Side-chain substitutions in a nanobody directed at a GyrI-like domain

The site on this GyrI-like small molecule binding domain-containing protein posed a problem of mixed chemistry. Its helices and loops placed lysines and arginines beside tyrosines and aliphatic side chains, so a binder had to accommodate both charged groups, which are costly to strip of water, and nonpolar surface.

Target sequence: MTYDFKKEQKQFYKPGKKPELIDVPKMTYIVVRGKGNPNVDDSEYKRTIQLLYGIAYTIKMSKKGTHKIKDYFDFVVPPLEGLWWQDGNNGVDYTHKEKFEFISMIRVPDFVTQDVLDWAIKEASEKKDSDFSKVKLITLEEGKCVQVMHVGAYDDEPATIEKMKEFAKQNGVVPDYSEKRSHHEIYLSDPRRTKIENLKTVIRIPVK

Starting nanobody (VHH, 112 residues): EVQLVESGGGLVQAGGSLRLSCVASGIDISGYAMAWYRQPPGNERDWVATIYPGADEYADSVKGRFTVSRDNAKNTLYLQMNSLEPEDTATYYCWDFEDDIWGQGTLVTVSS

Here is the predicted structure of the unmutated complex.
């Protein structure tokens, strides 16, 4: 039986279309940091995604090889996520995408330790003749957030964010952007293969 | 139950093109990694391409000639093969990483 975070922990991956409060516990991620406009060809962002999936599937597919990972269990590789910010901005400014900084991430099971990641980087780098050393392991406890399912184009997110801010105000909380608390997205759709009107993205904003 | 059915193979001249299909049932392939492999006559299965939810990868031997794609509405994985060479002759299989399920394969023969 394969563990699927989206099915076992639906509250974090399948919120409704109306904003809600949630407490996000500590989770383990593989991550790559980058900057720049994610929509340009040959972007740093597209390279970070390739690195993350390469490592995630190397760890998952260890089950078919000779390397044994302590406490391993088979899992469905969860959706791509991202933390997004722009220096000096409170939140994100969709009109200046070239100023984006980001941490792209994929959640992994807690059995993924630094030793596991080191092995996966070596294994993937050898097999694909490519440098995976930018992939890092972090734990992150986001805490109190407002989240919502956004359906549609990424450029329509400002309208959704305004609804999230209205909800926050009505519930006595305010956005809490800081160095460690950023605009967070979870991508449930592949934009290369999904009609724009059907794209599903969880938007999560830290609040206090 | 999960089933994968490949089609679109056949005989083609070197330099030609083919498009292979892999129709899935019993699983929604959107959001999962899927792959194409091939088995040349008398040889082991070789990896060809993988499509992840957000990225694609290709074996060096097919980069620039082959393109993997999927149509989520039809629950179908594709392999577009251009500039075919005799060395591409093989039985082509699609593979579901999550369930470890293979199709039965479709034969591609590339003549000189």
């Amino acid at each position: 039986m394969t563990y699927d975070f989206k099915k076992e922990q639906k509250q974090f991956y399948k919120p409704g279309k109306k904003p809600e409060l949630i407490d996000v516990p500590k989770m383990t991620y593989i991550v790559v940091r980058g900057k720049g406009n994610p929509n340009v060809d040959d972007s740093e962002y597209k390279r970070t995604i390739q690195l993350l999936y390469g490592i995630a599937y190397t760890i998952k597919m260890s089950k078919k090889g000779t390397h044994k990972i302590k406490d391993y269990f088979d899992f469905v590789v969860p959706p791509l996520e991202g933390l997004w910010w722009q220096d000096g901005n409170n939140g994100v400014d969709y009109t200046h995408k070239e100023k984006f900084e980001f941490i792209s991430m994929i959640r992994v099971p807690d059995f993924v330790t630094q030793d596991v990641l080191d092995w996966a980087i070596k294994e993937a780098s050898e097999k694909k003749d490519s440098d995976f050393s930018k992939v890092k392991l972090i734990t992150l406890e986001e805490g109190k957030c407002v989240q919502v399912m956004h359906v549609g184009a990424y450029d329509d997110e400002p309208a959704t964010i305004e609804k999230m801010k209205e909800f926050a105000k009505q519930n006595g909380v305010v956005p809490d952007y800081s160095e460690k608390r950023s605009h967070h997205e979870i991508y449930l759709s592949d934009p290369r293969r999904t009609k724009i009107e059907n794209l599903k993205t969880v938007i999560r904003i830290p609040v206090k | 139950e999960v089933q994968l059915v490949e089609s679109g193979g056949g005989l083609v001249q070197a330099g030609g093109s083919l498009r292979l299909s892999c129709v899935a049932s019993g699983i929604d392939i959107s959001g999962y990694a899927m792959a194409w492999y091939r088995q040349p006559p008398g040889n082991e299965r070789d990896w060809v391409a993988t499509i992840y939810p957000g990225a694609d990868e290709y074996a060096d031997s097919v980069k620039g000639r082959f393109t993997v794609s999927r149509d989520n509405a039809k629950n179908t994985l594709y392999l577009q093969m251009n500039s075919l060479e005799p060395e591409d002759t093989a039985t082509y299989y699609c593979w579901d990483f999550e369930d470890d399920i293979w199709g039965q394969g479709t034969l591609v023969t590339v003549s000189s």

All structures and binding effects were computed rather than measured. Residues were numbered sequentially along each chain, not by an antibody scheme. Each variant was made from, and compared with, the best design so far, called the current lead. The first lead was the starting nanobody, which could not be placed reliably on the target.

1. The first variant combined Pro53Leu and Ala55Glu in the binder's second complementarity-determining region (CDR2), where neither original residue had assignable contacts. Against the target, the pair made for a worse predicted binder and was dropped. The binding geometry remained uncertain, so no contact explained the decline.

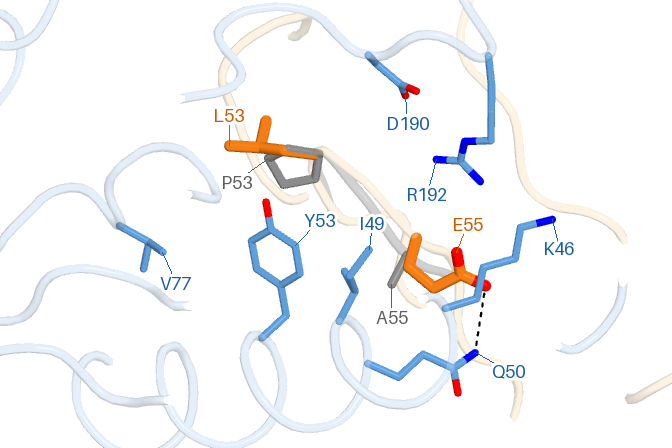
Binder substitutions Pro53Leu and Ala55Glu, with old side chains in gray, new ones in orange and target residues, including Ile49, Gln50, Tyr53 and Arg192, in blue. In every panel, a dashed line is a polar contact in that particular model; some don't hold up in repeat predictions, and the text doesn't count them.

2. Ala55Lys put a long, cationic side chain in place of a CDR2 methyl group whose partners were unknown. With it present, the binder's hold was predicted to loosen, and the starting design remained the current lead. Repulsion from the basic site was conceivable, but no dependable structure supported that inference.

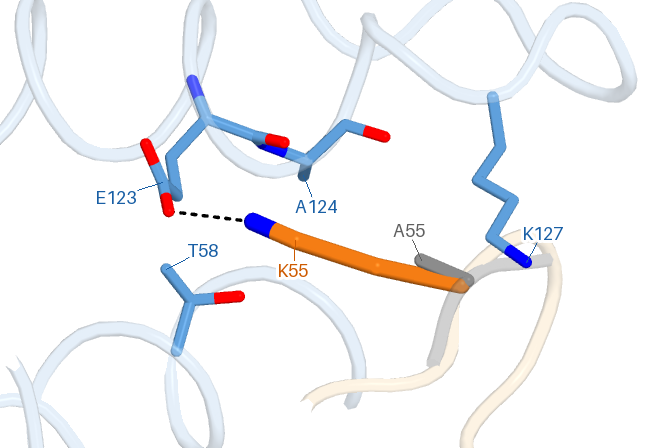
Ala55Lys with target Thr58, Glu123, Ala124 and Lys127, the old binder superimposed on the new pose.

3. Pro53Lys exchanged the rigid CDR2 proline, also without defined contacts, for a flexible, charged residue. The result was likely a poorer binder than the current lead and was set aside. Its position on the target was unresolved, leaving the cause open.

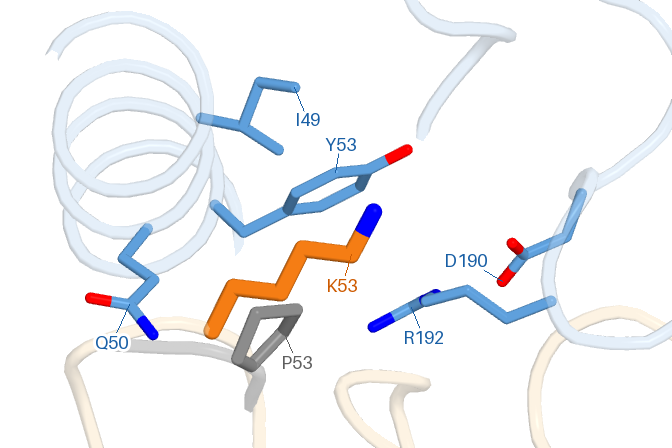
Pro53Lys with target Ile49, Gln50, Tyr53, Asp190 and Arg192, the old binder superimposed on the new pose.

4. Tyr52Arg replaced a CDR2 aromatic ring, as yet without known partners, with a positively charged side chain. In this model, the substitution appeared to leave the nanobody worse at binding, and it was not kept. Again, no trustworthy complex emerged to show why.

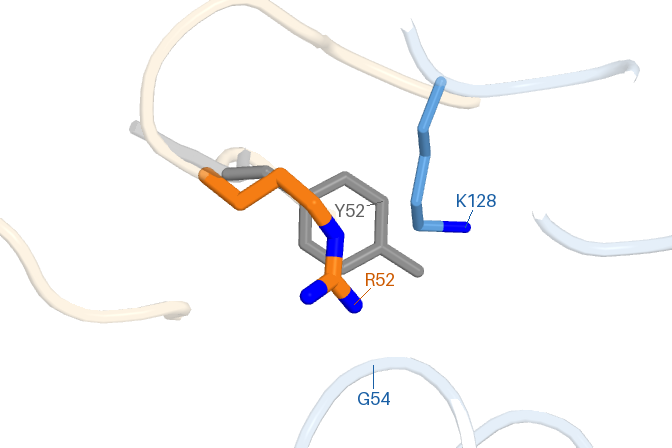
Tyr52Arg with target Gly54 and Lys128, the old binder superimposed on the new pose.

5. Tyr32Asn introduced a small amide in CDR1, in place of a tyrosine with no established contacts. The substitution likely favored complex formation, and the variant became the current lead. An interface could now be described, although binder Asn32 made no persistent contact within it. The benefit was therefore presumably indirect, perhaps through removal of an obstructing ring or a change in loop shape.

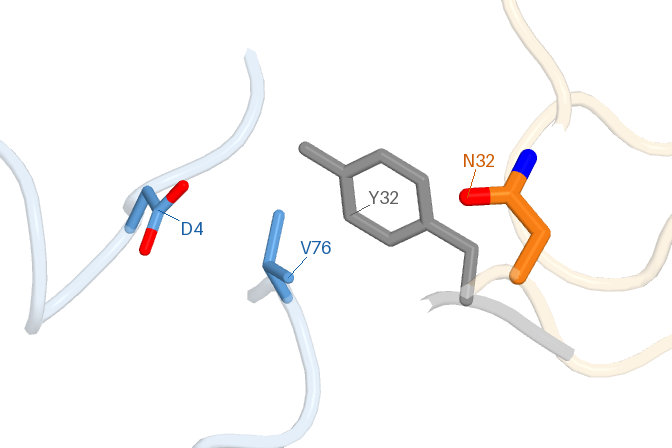
Tyr32Asn with target Asp4 and Val76.

6. Ile51Tyr enlarged a CDR2 residue that rested against target Arg193. With the tyrosine installed, the nanobody was predicted to be a roughly equivalent binder, and the current lead stood. The new side chain kept that packing and added a hydrogen bond to the same arginine. Elsewhere, binder Trp47 gained contact with target Lys128, while binder Ala55 lost contact with target Ile49. These changes may have offset one another, and a hydrogen bond that merely replaces one to water often adds little.

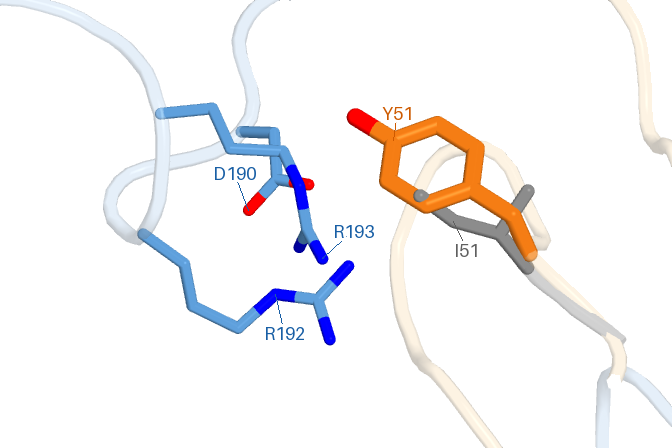
Ile51Tyr with target Asp190, Arg192 and Arg193.

7. Ala33Pro in CDR1 was paired with Tyr52Asn in CDR2. The alanine had touched target Tyr57, while the binder tyrosine had packed against target Tyr53 and Tyr57, hydrogen-bonded to target Lys128 and made a backbone hydrogen bond to target Arg192. The pair made for a far worse predicted binder and was discarded. The variant no longer had a well-defined binding mode. Loss of the ring's many contacts, distortion of CDR1 by proline, or both could have been responsible.

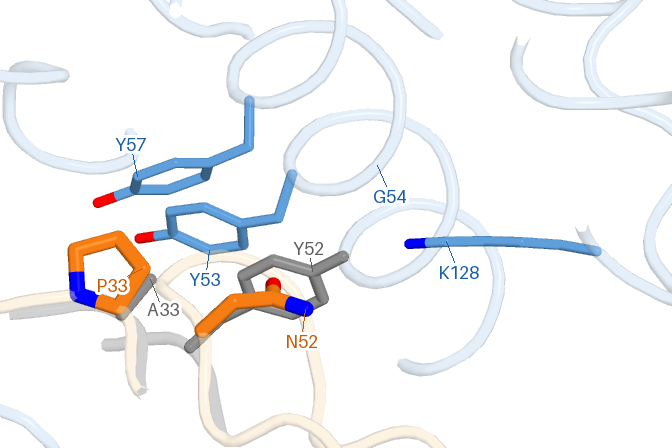
Tyr52Asn and Ala33Pro with target Tyr53, Gly54, Tyr57 and Lys128, the variant superimposed on the earlier design's pose.

8. Ala33Trp in CDR1 and Asp100Trp in CDR3 introduced two bulky indoles. The alanine had lain against target Tyr57, and the aspartate had packed against target Lys64 and formed a salt bridge with it. With both substitutions present, the binder's hold was predicted to loosen greatly, and neither was retained. This variant also could not be positioned with confidence. Crowding at binder position 33 and loss of the salt bridge were both plausible causes, but they were not tested apart.

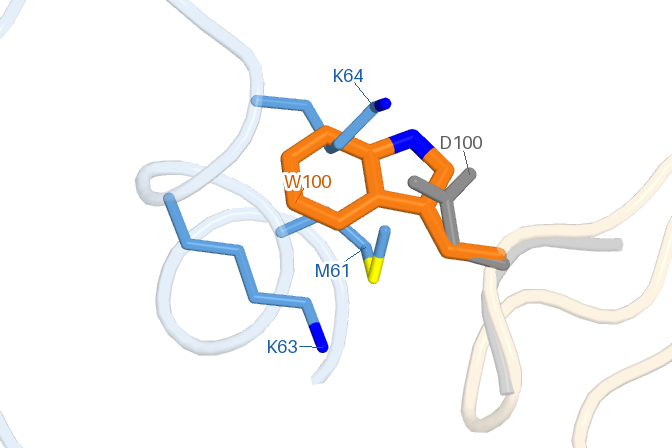
Asp100Trp with target Met61, Lys63 and Lys64, the variant superimposed on the earlier design's pose.

9. Gly54Phe added an aromatic side chain to CDR2, where glycine had only grazed target Ile49, Tyr53 and Arg192. The variant was likely a better binder than the current lead and replaced it. The new ring packed against target Tyr53, Leu80 and Tyr187 and the target loop residues Ser189, Asp190 and Pro191. It probably filled a partly nonpolar recess that glycine had left empty.

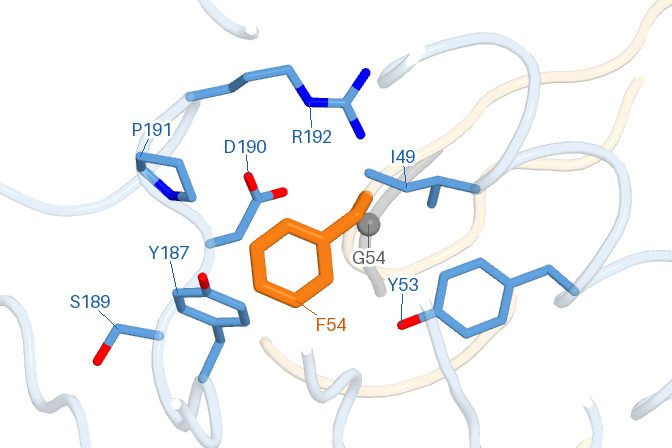
Gly54Phe with target residues including Tyr53, Tyr187, Ser189, Asp190 and Pro191.

10. Glu57Met in CDR2 accompanied Phe97Met in CDR3. The glutamate had contacted target Gln50 and Lys128, forming a salt bridge with the latter, and the phenylalanine had lain against target Tyr57 and Met61. In this model, the pair appeared to leave the nanobody better at binding, and both were carried forward. Binder Met57 packed against target Gln50 and Phe132, while binder Met97 kept only the contact with target Tyr57. Nonpolar contact with target Phe132 may have been worth more than the salt bridge, although neither substitution could be credited alone.

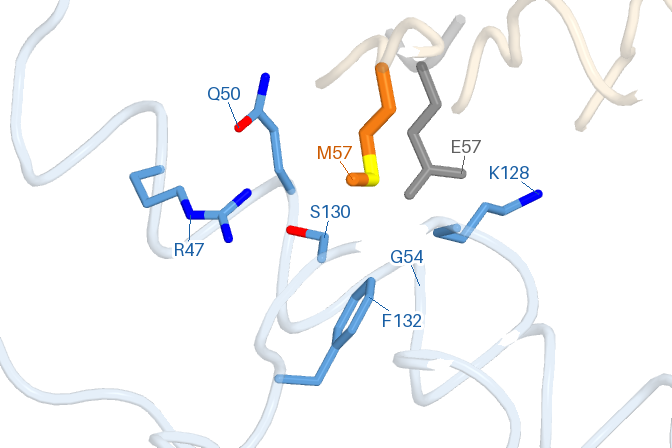
Glu57Met with target residues including Gln50, Lys128 and Phe132.

11. Ile51Leu and Phe54Leu both altered CDR2. The isoleucine had only brushed target Arg192, whereas the phenylalanine had sat among target Tyr53, Leu80, Tyr187 and Ser189 to Pro191. Together, the substitutions likely left complex formation about the same, and the current lead was unchanged. Binder Leu51 made no lasting contact, and binder Leu54 still reached target Tyr53, Leu80 and Asp190. A smaller hydrophobic group thus seemed sufficient for the recess, unless the second substitution masked a loss.

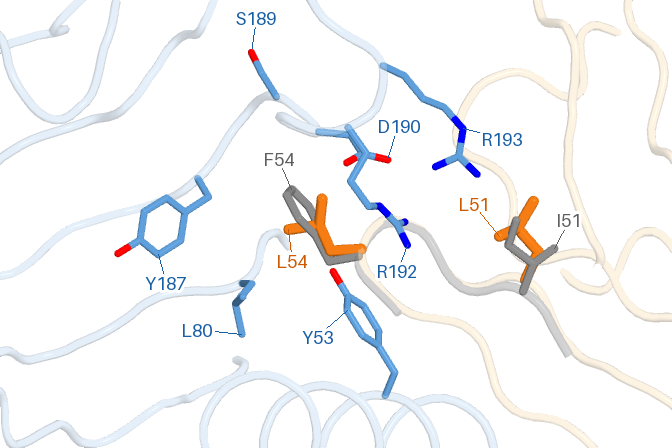
Phe54Leu and Ile51Leu with target residues including Tyr53, Leu80, Asp190 and Arg192.

12. Met57Asp and Met97Tyr replaced the CDR2 methionine that touched target Gln50 and Phe132 and the CDR3 methionine that touched target Tyr57. With these installed, the nanobody was predicted to be an inferior binder, so both methionines stayed. Binder Asp57 formed a hydrogen bond to target Gln50 and a salt bridge with target Lys128, but did not reach target Phe132. Binder Tyr97 packed against target Tyr57 and Met61. As in variant 10, the methionines were preferred to an acid and an aromatic residue, possibly because the salt bridge did not repay the cost of desolvating a carboxylate, or because a rigid ring fitted less well.

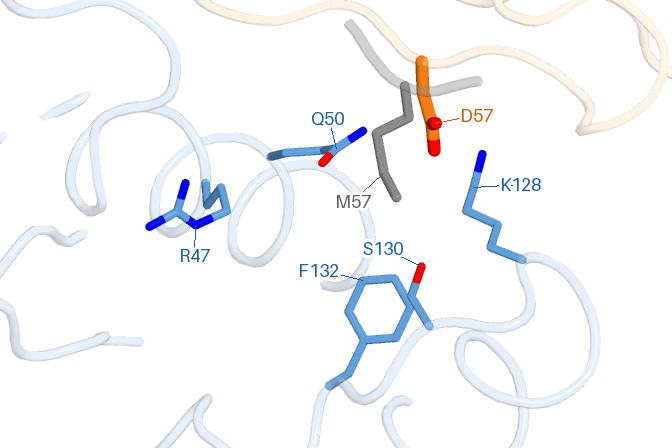
Met57Asp with target Arg47, Gln50, Lys128, Ser130 and Phe132.

13. Tyr52Asp in CDR2 and Trp95Gly in CDR3 changed two aromatic residues. The tyrosine had covered target Tyr53, Gly54 and Tyr57 and made a backbone hydrogen bond to target Arg192, and the tryptophan had rested on target Met61. Against the target, the pair made for a far worse predicted binder and was rejected. Binder Asp52 still touched both target tyrosines and hydrogen-bonded to target Tyr57, but binder Gly95 had no stable partner. Binder Ala55 and Met57 gained contacts among those tyrosines, while binder Trp47, Pro53 and Phe54 lost packing against target Lys128, Tyr53 and Asp190, respectively. Removing one or both large side chains probably shifted the binder into a less complementary fit.

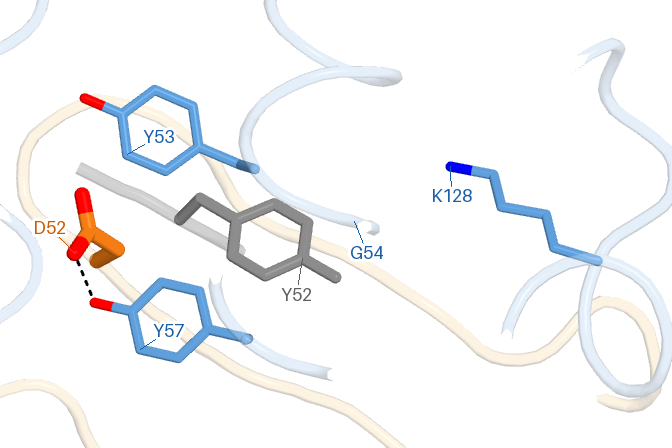
Tyr52Asp with target Tyr53, Gly54, Tyr57 and Lys128.

14. Thr50Phe replaced a CDR2 threonine that hydrogen-bonded to target Lys128. With the phenylalanine present, the binder's hold was predicted to tighten, and the variant became the current lead. The ring packed against that lysine, as binder Met57 now did too, and binder Phe54 exchanged contact with target Tyr53 for target Ile49. Binder Pro53 lost a backbone hydrogen bond to target Arg192, and binder Ala55 lost contact with target Gln50. A lysine carries four methylene groups beneath its charge, and covering these may have been more valuable than bonding to its amine.

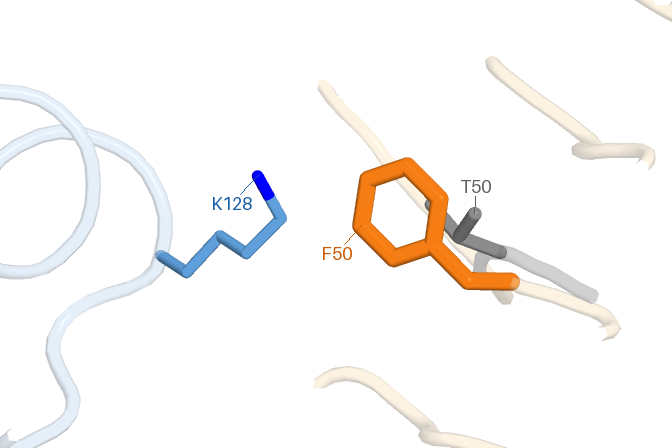
Thr50Phe with target Lys128.

15. Ala33Gly in CDR1 and Glu98Asp in CDR3 each removed one carbon. Both original residues had packed against target Tyr57. The glutamate had also hydrogen-bonded to that tyrosine and to the backbone of target Val77, touched target Val76 and formed a salt bridge with target Lys60. The variant was likely a better binder than the current lead and was adopted. Binder Gly33 made a backbone hydrogen bond to target Tyr57, while binder Asp98 retained only the packing and hydrogen bond with that residue. Glycine may have let the backbone approach more closely, consistent with the poor predictions for variants carrying proline or tryptophan there, but its contribution was not isolated.

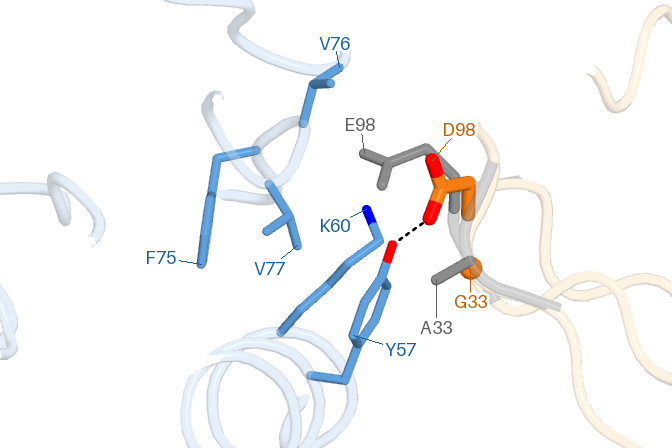
Glu98Asp and Ala33Gly with target Tyr57, Lys60, Phe75, Val76 and Val77.

Variant 15 was the best design overall, carrying Tyr32Asn, Ala33Gly, Thr50Phe, Gly54Phe, Glu57Met, Phe97Met and Glu98Asp. It was predicted to bind far better than the starting nanobody, through a confidently modelled interface.

Final sequence: EVQLVESGGGLVQAGGSLRLSCVASGIDISGNGMAWYRQPPGNERDWVAFIYPFADMYADSVKGRFTVSRDNAKNTLYLQMNSLEPEDTATYYCWDMDDDIWGQGTLVTVSS

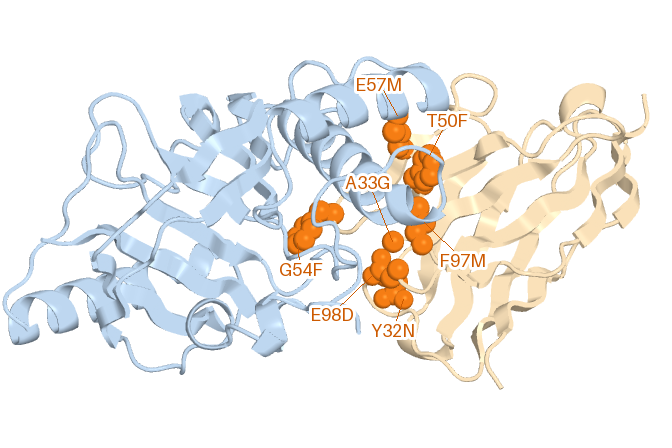
The final complex, with the target in pale blue, the binder in pale orange and side chains that differ from the start as orange spheres.

Despite the site's positive charge, the predictions favored a largely hydrophobic CDR2 as the core of the interface. This meant phenylalanine at binder position 50 against target Lys128, tyrosine at binder position 52 across target Tyr53 and Tyr57, and phenylalanine, or perhaps leucine, at binder position 54 beside target Leu80. Methionines at binder positions 57 and 97 were favored as a pair, as were binder Gly33 and Asp98, which both hydrogen-bonded to target Tyr57. Asparagine was preferred to tyrosine at binder position 32. Among the unchanged residues, binder Trp47 and Trp95 covered target Lys128 and Met61, and salt bridges joined binder Asp56 to target Arg192 and Arg193 and binder Asp100 to target Lys64, although none of these was tested alone.

The predictions disfavored added positive charge at binder positions 52, 53 and 55, at least in the starting design, and every variant lacking binder Tyr52. On the weaker evidence of paired substitutions, they also argued against proline or tryptophan at binder position 33, an acid at binder position 57 combined with an aromatic residue at 97, and removal of binder Trp95 or Asp100. Overall, they tended to favor well-fitted nonpolar packing over additional hydrogen bonds or salt bridges.